Student: The target is a cell wall biosynthesis glycosyltransferase from Alphaproteobacteria, possibly just one domain of it. Its sequence is: MLSVIIDARRGAPELPVLLAQLTAGAVDGLVRQVLLVAGPGQAGIDLLCEETGAEAHDSLEAAAAAARAEWLVVAPADFRLRDGWIKALETHLAAGGGAALVSGLGPGGLLGRSPWAVLVERRRLEHRRGADLKRLRRDLGLRPVRIG

The starting nanobody is: QVQLQESGGGLVQAGGSLRLSCTTSGFTSFNDVDSWFRQAPGEEREFVGAIFPIGDSTDYADSVEGRFTISRDNAKNTFYLQMNSLKTEDTAVYYCARSKTRFGRTLSESNMDVWGQGTQVTVSS

Structure prediction before any mutation:
């Protein structure tokens, strides 16, 4: 079981696409809940939450504190899930795998690397003021385990 | 007010194939999930499979996995159930349904928002 946190504070024009991809994980039972991190009054967030059951929060720390799953996936709003992502995450967690980098798809070109999300335990984030994706990536170290 | 209409039901011999269609009266939103259910005489309606709005991901009940395939043609506002290697136990009224997915909800009969009228599939031995 996962809670997925999406950091939408820098804008989220393609957020509905990621939310649609997460629907398959929710039906599978892998995705327990989706939480959106957004600025006050950020356009479109309230409507998406009303339509999908996603929950809005002001920070990664607040979203993690509201998360009901032990394991979190923290992603940027323009992240796209690769084919086979459900099986890949289930296999990693069933093997007792730890924190990891989740490789995805996104707008990055030849010079850009595939975008990434971070798989992390809730307890490592829920009391962490000023948390962001770059800090979470650094906590994984130089050669992190990669899923996907 | 979305409406769903099944077609393509009929009589087929065991081992045969049949394709059902479900035409929708409107577009598919990013959080619409389209599903097939079936109900045999004297039984409860059971989930057959679903197709998700992005990436053409599908999910199937164990009893039909490997034999049935769901696909979609967005230009025609239609999704399909291709049924192969049919067995007599596949005899049922087949329904299409649509739900708005919400995180934390399952694809159960009680969570569907709209139903079609049903089409009979009869598999003879």
């Amino acid at each position: 079981m996962l809670s997925v946190i999406i950091d939408a504070r820098r804008g989220a024009p393609e957020l509905p696409v990621l939310l649609a991809q997460l629907t398959a994980g929710a039906v599978d039972g892998l995705v327990r809940q989706v939480l959106l991190v957004a600025g006050p009054g950020q356009a479109g967030i309230d409507l998406l939450c009303e339509e999908t059951g996603a929950e809005a929060h002001d920070s990664l720390e607040a979203a993690a504190a509201a998360a009901r799953a032990e394991w979190l996936v923290v992603a940027p709003a323009d992240f796209r899930l690769r084919d086979g992502w459900i099986k890949a995450l289930e296999t990693h967690l069933a093997a007792g795998g730890g924190a990891a980098l989740v490789s995805g798809l996104g707008p990055g070109g030849l010079l850009g690397r595939s975008p990434w999300a971070v798989l992390v335990e809730r307890r490592r984030l829920e009391h962490r003021r000023g948390a962001d994706l770059k800090r979470l990536r650094r906590d994984l170290g130089l050669r992190p385990v990669r899923i996907g | 007010q979305v409406q769903l209409q099944e077609s393509g039901g009929g009589l087929v011999q065991a081992g045969g194939s049949l394709r059902l269609s479900c035409t929708t009266s409107g577009f598919t939103s990013f959080n619409d999930v389209d599903s097939w259910f079936r109900q045999a005489p004297g039984e409860e309606r059971e989930f057959v499979g679903a197709i998700f709005p992005i990436g053409d991901s599908t999910d199937y009940a164990d009893s039909v996995e490997g034999r049935f395939t769901i696909s979609r043609d967005n230009a025609k506002n239609t999704f399909y159930l291709q049924m192969n290697s049919l067995k007599t136990e596949d005899t049922a009224v087949y329904y299409c349904a649509r739900s708005k997915t919400r995180f934390g909800r399952t694809l159960s009969e009680s969570n569907m928002d709209v139903w079609g009228q049903g089409t009979q599939v009869t598999v003879s031995s």

What is the site like?

Tutor: It is largely nonpolar, spanning helical target residues from Leu19 to Val27, the stretch from Val31 to Val34, and a helix end and loop from Glu50 to Ala54. Numbering is sequential along each chain, with no antibody scheme. Every structure and binding verdict here is computed rather than measured.

Student: Each step alters the best design so far, the parent sequence. The first replacement is Phe52 to Lys in CDR2, where the ring rests on target Thr23, Ala24 and Val27. What is the predicted effect?

Tutor: Decline. Lysine gets no reliable placement, so the parent stays. A charge probably suits this mostly nonpolar helix face poorly.

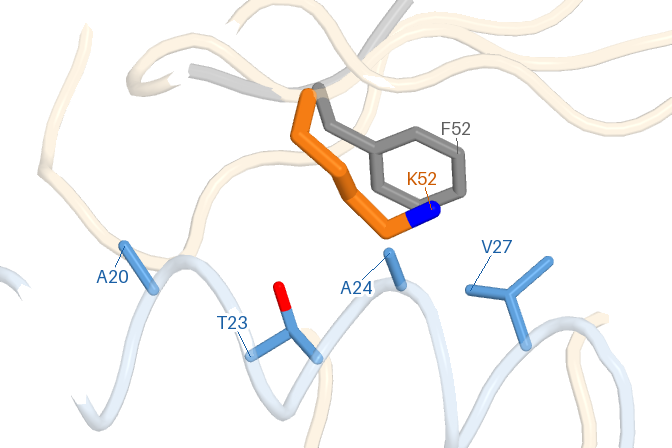
Binder Phe52 to Lys, with the old side chain gray, the new one orange, and target Ala20, Thr23, Ala24 and Val27 blue. The close-ups each come from a single predicted structure, whose polar contacts are dashed; the description keeps to bonds found in a majority of the models.

Student: Next come Phe30 to Pro, Val33 to Ile, Phe103 to Glu and Leu107 to Phe. Phe30 touches target Pro16, Ala20, Leu48 and Thr52, while Phe103 sits among target Leu19, Leu22, Ala26, Val34, Thr52 and Ala54. Val33 grazes target Thr23, and Leu107 meets target Val27. Would binding suffer?

Tutor: Yes, predicted binding suffers badly, and no credible complex emerges. Burying glutamate in a greasy pocket is a plausible cause, but the four replacements cannot be separated.

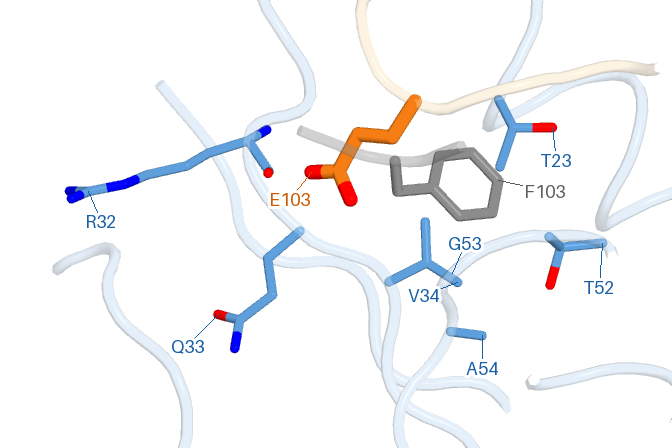
Binder Phe103 to Glu near target Thr23, Val34, Thr52 and Ala54.

Student: Gly104 in CDR3 just brushes target Arg32. Could Gly104 to Ser boost affinity?

Tutor: No, it is predicted to reduce it, and the binding geometry is uncertain. Perhaps the loop needs glycine's flexibility or small size.

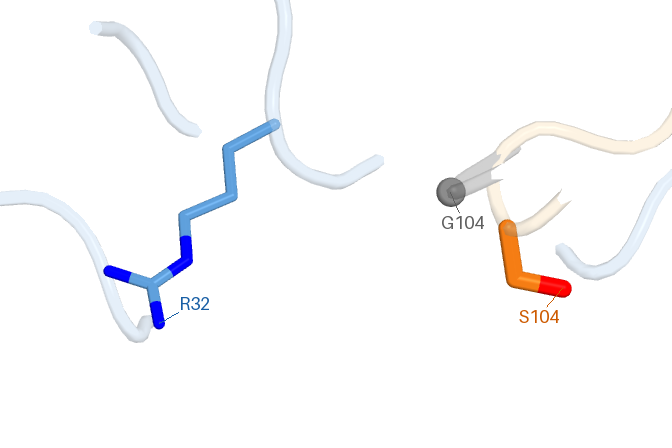
Binder Gly104 to Ser beside target Arg32.

Student: How does Phe103 to Leu compare with the parent sequence? Besides filling its pocket, this CDR3 residue shares a backbone hydrogen bond with target Thr52.

Tutor: It is expected to underperform, with no dependable pose. Leucine is also hydrophobic, so the pocket seems to want the ring's size and shape too.

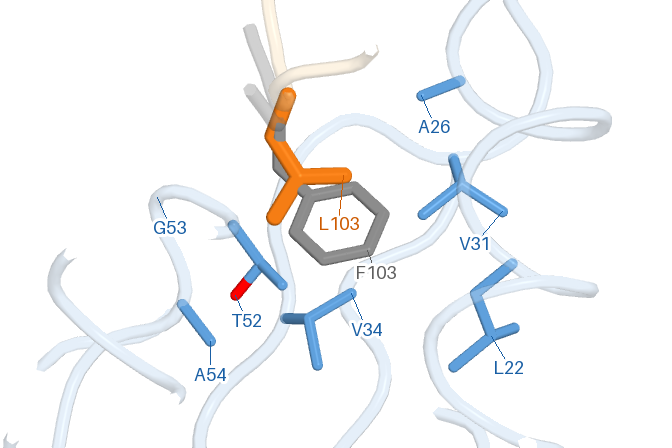
Binder Phe103 to Leu among target Leu22, Ala26, Val34 and Thr52.

Student: Ile54 in CDR2 lies against target Val17 and Ala20. After Ile54 to Val, does the binder attach better?

Tutor: No, about as before in the prediction, so the parent stays. Valine touches target Ala20 and Gln21, apparently trading one small contact for another.

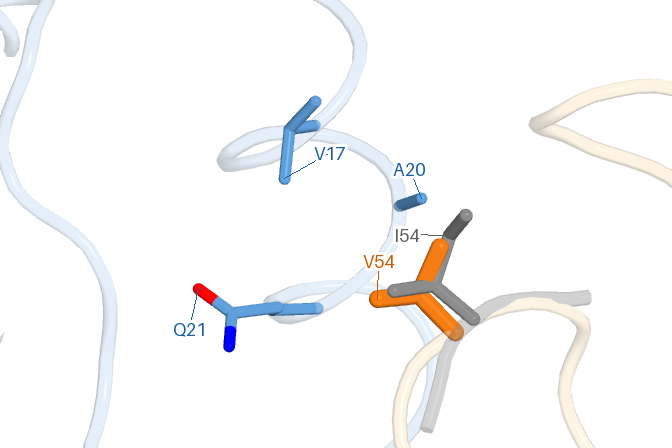
Binder Ile54 to Val with target Val17, Ala20 and Gln21.

Student: Any benefit from Val33 to Ile alone, in CDR1, where valine grazes target Thr23?

Tutor: No predicted benefit and no harm, and valine is retained. Isoleucine only skims target Val27, so the extra carbon probably buries little surface.

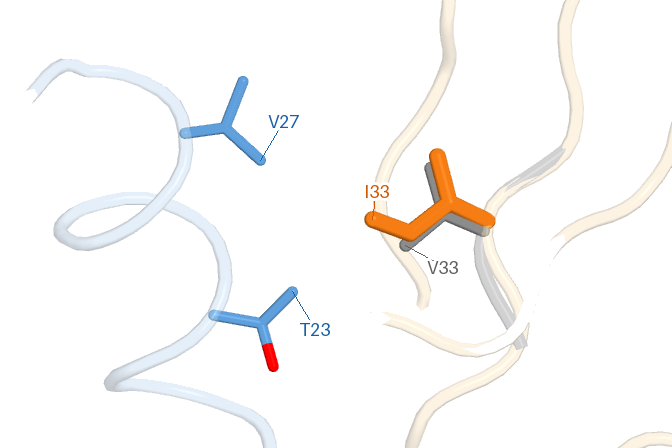
Binder Val33 to Ile with target Thr23 and Val27.

Student: Leu107 in CDR3 leans on target Val27. Sum up the effect of Leu107 to Arg.

Tutor: A steep predicted decline. There is no trustworthy pose, but a long charged side chain is probably poor cover for a valine.

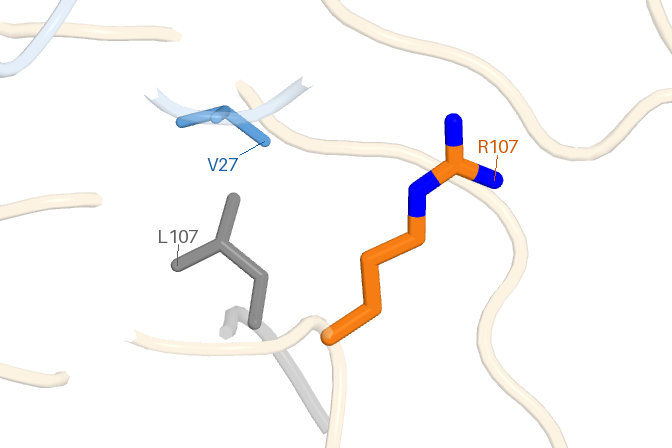
Binder Leu107 to Arg beside target Val27.

Student: With Leu107 to Val at that same contact, would binding suffer?

Tutor: Yes, modelled binding suffers, though less than with arginine. The placement is again unresolved. Valine keeps the nonpolar character but may be too short, so leucine stays.

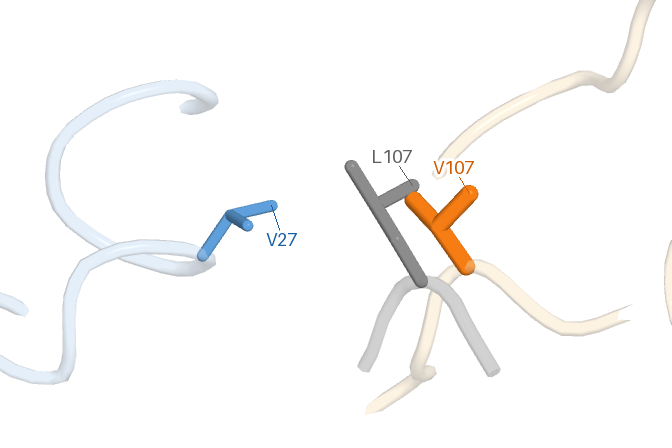
Binder Leu107 to Val beside target Val27.

Student: Now take Phe52 to Tyr, Pro53 to Thr and Gly55 to Asn in CDR2, with Thr101 to Val in CDR3. Phe52 covers target Thr23, Ala24 and Val27, Pro53 brushes target Ala20, Gly55 has no lasting contact, and Thr101 meets target Thr23. Could these boost affinity?

Tutor: Yes, a large boost is predicted, and this becomes the parent sequence. Val101 touches target Thr23 and Val27, Tyr52 rests on Val27, Asn55 grazes it, and Thr53 makes no consistent contact.

Neighbours shift too. Binder Phe30 leaves target Pro16, Leu48 and Thr52 and gains Thr23, binder Ile54 reaches target Ala24, and binder Phe103 adds target Val31. Swapping threonine's hydroxyl for a methyl may improve packing on the helix, but no single replacement can take the credit.

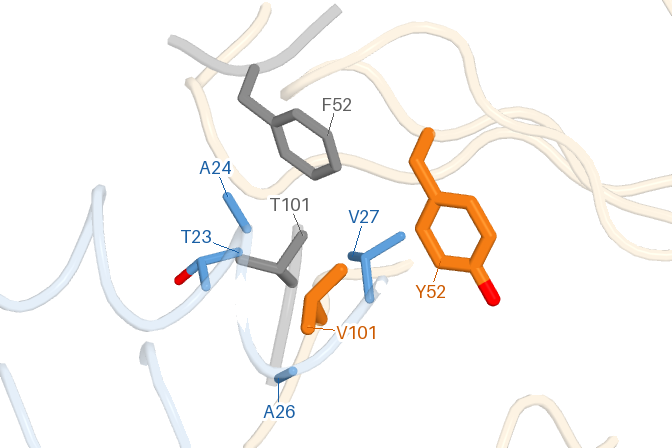
Binder Thr101 to Val and Phe52 to Tyr with target Thr23, Ala24, Ala26 and Val27.

Student: Evaluate Phe30 to Tyr, Ile54 to Val, Arg102 to Lys and Phe103 to Val against this parent. Phe30 touches target Ala20 and Thr23, Ile54 target Ala24, and Arg102 target Thr52, while Phe103 fills its pocket.

Tutor: The set is predicted to underperform and is dropped. Tyr30 and Val54 keep those contacts, and Lys102 adds a salt bridge to target Glu50 and a hydrogen bond to its backbone. Val103 keeps the backbone bond to target Thr52 but packs only against target Ala26, Gln33 and Val34. Binder Gly104 also loses a backbone hydrogen bond that the parent makes with target Arg32. The underfilled pocket plausibly outweighs the new charge pair.

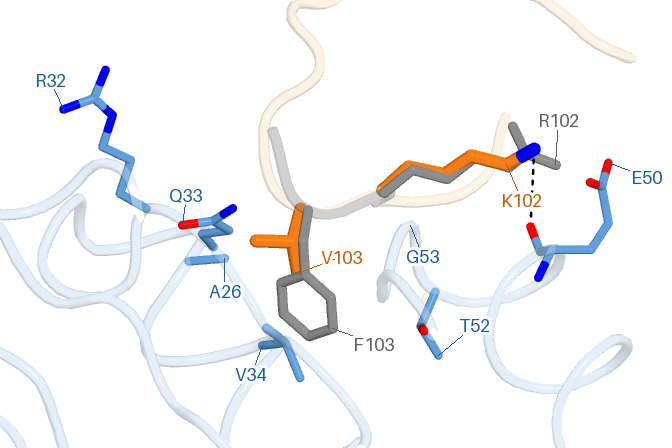
Binder Phe103 to Val and Arg102 to Lys with target Ala26, Val34, Glu50 and Thr52.

Student: Asn55 only skims target Val27. Does Asn55 to Ile make the binder attach better?

Tutor: No, it is modelled as attaching less well. Ile55 settles against target Ala20 and Gln21, and binder Ile54 moves from target Ala24 to Ala20. Binder Phe30 loses target Thr23, and binder Phe103 trades target Val31 for Leu19. The new contact may pull the loops out of a better arrangement.

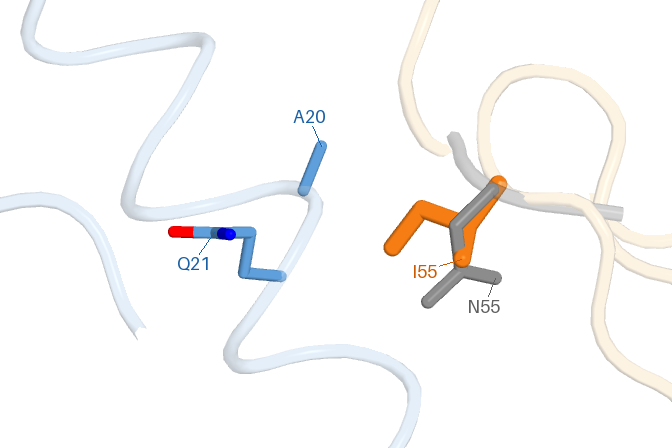
Binder Asn55 to Ile near target Ala20 and Gln21, with the old binder laid onto the new pose.

Student: Any benefit from combining Asn31 to Tyr, Tyr52 to Arg, Ile54 to Leu and Lys100 to Gln? Asn31 hydrogen-bonds to the backbone of target Glu51, a residue Lys100 brushes, while Tyr52 and Ile54 cover target Val27 and Ala24.

Tutor: None. The set is a serious predicted liability, with no convincing complex. A positive charge at binder position 52 echoes the earlier lysine, and Asn31's bond may be lost, but neither cause is isolated.

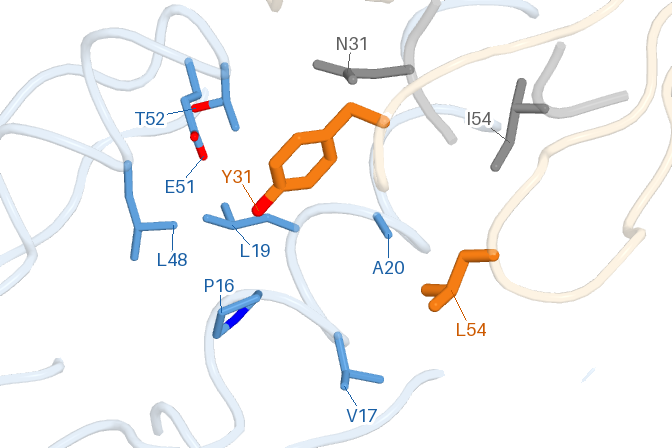
Binder Asn31 to Tyr and Ile54 to Leu with target Val17, Ala20, Glu51 and Thr52.

Student: What is predicted for Ile54 to Val alone in this parent, where isoleucine touches target Ala24?

Tutor: Improvement. This becomes the parent sequence. Val54 touches target Thr23 as well as Ala24, and binder Phe30 gains target Leu19. The shorter side chain may let the loop sit closer. The same replacement is neutral in the starting design, so its value seems to depend on the surrounding residues.

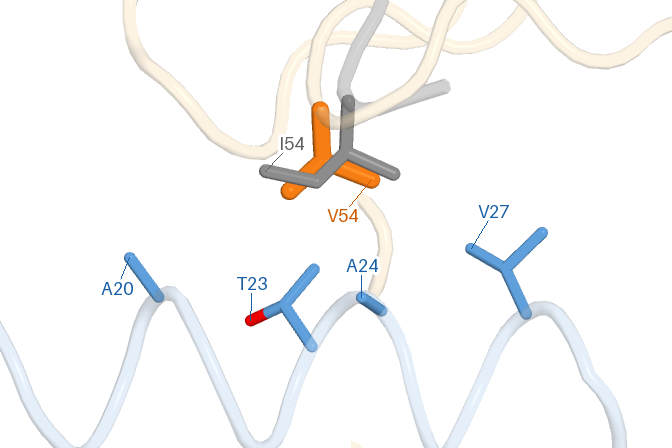
Binder Ile54 to Val with target Ala20, Thr23, Ala24 and Val27.

Student: Phe103 now contacts target Leu22, Thr23, Ala26, Val31, Val34, Thr52, Gly53 and Ala54. Would binding suffer with Phe103 to Leu here?

Tutor: Yes, computed binding suffers greatly, and no firm pose is found. As before, leucine probably cannot fill the space the ring occupies.

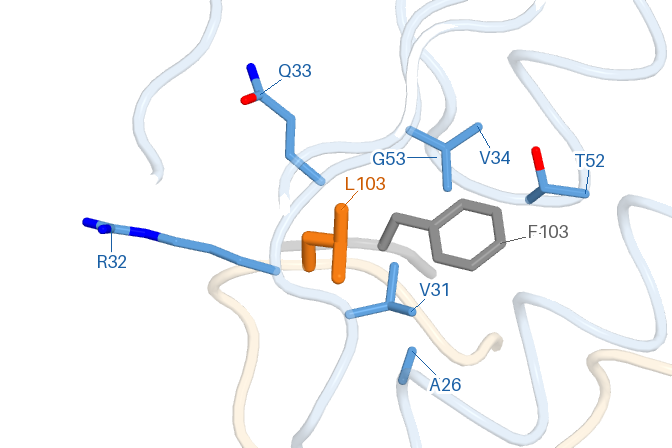
Binder Phe103 to Leu among target Ala26, Val31, Val34 and Thr52.

Student: Arg102 in CDR3 lies against target Thr52. Could Arg102 to Asp boost affinity?

Tutor: No, a sharp reduction is expected. Asp102 only grazes target Thr52 and Gly53, binder Phe103 loses target Ala54, and binder Gly104 loses its bond to target Arg32. Aspartate is short and may be repelled by target Glu50 and Glu51, unsettling the loop.

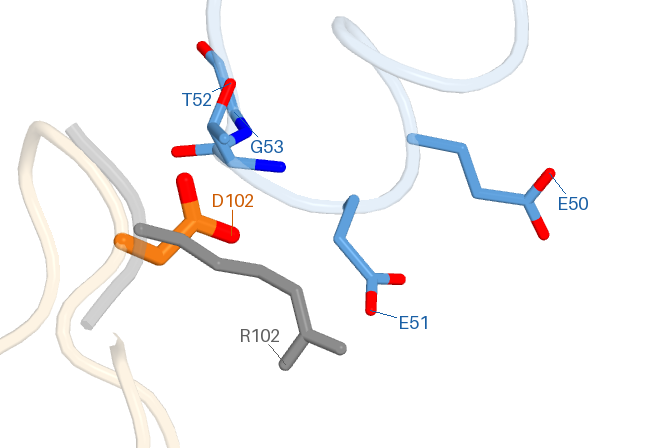
Binder Arg102 to Asp with target Glu50, Glu51, Thr52 and Gly53.

Student: Evaluate Phe30 to Ile, Val54 to Ile, Asn55 to Asp and Asn111 to Asp. Phe30 covers target Leu19, Ala20 and Thr23, Val54 meets target Thr23 and Ala24, Asn55 brushes target Val27, and Asn111 has no stable contact.

Tutor: The set is predicted to fall far below the parent and is dropped. There are no reliable contacts to explain why. It removes a ring and reverses a favorable replacement, and the added negative charges might also matter.

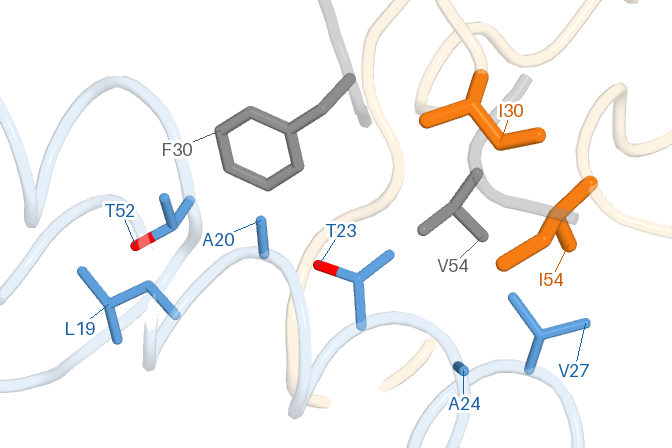
Binder Val54 to Ile and Phe30 to Ile with target Leu19, Ala20, Thr23 and Ala24.

Student: Which design is best overall?

Tutor: The one carrying Phe52 to Tyr, Pro53 to Thr, Ile54 to Val, Gly55 to Asn and Thr101 to Val. It has a confidently modelled interface and is predicted to bind far better than the start. Its sequence is: QVQLQESGGGLVQAGGSLRLSCTTSGFTSFNDVDSWFRQAPGEEREFVGAIYTVNDSTDYADSVEGRFTISRDNAKNTFYLQMNSLKTEDTAVYYCARSKVRFGRTLSESNMDVWGQGTQVTVSS

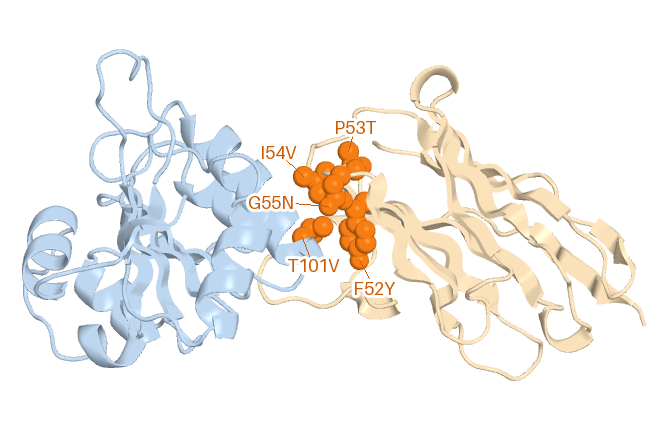
The whole final complex, with the target pale blue, the binder pale orange, and side chains that differ from the start as orange spheres.

Student: What does this target want from a binder?

Tutor: The predictions favor phenylalanine at binder position 103, filling the pocket around target Leu22, Ala26, Val34 and Thr52. Beside it they favor a long, positive residue at 102 and glycine at 104. Hydrogen bonds from binder Asn31, Phe103 and Gly104 hold the target backbone at Glu51, Thr52 and Arg32, respectively.

Along the target helix from Leu19 to Val27, they favor aromatic rings at binder positions 30 and 52 and compact valines at 54 and 101, though Tyr52 and Val101 are introduced only within a group. Leucine is preferred at 107, at least in the starting design. They argue against shrinking 103, positive charge at 52 or 107, negative charge at 102, and isoleucine at 55.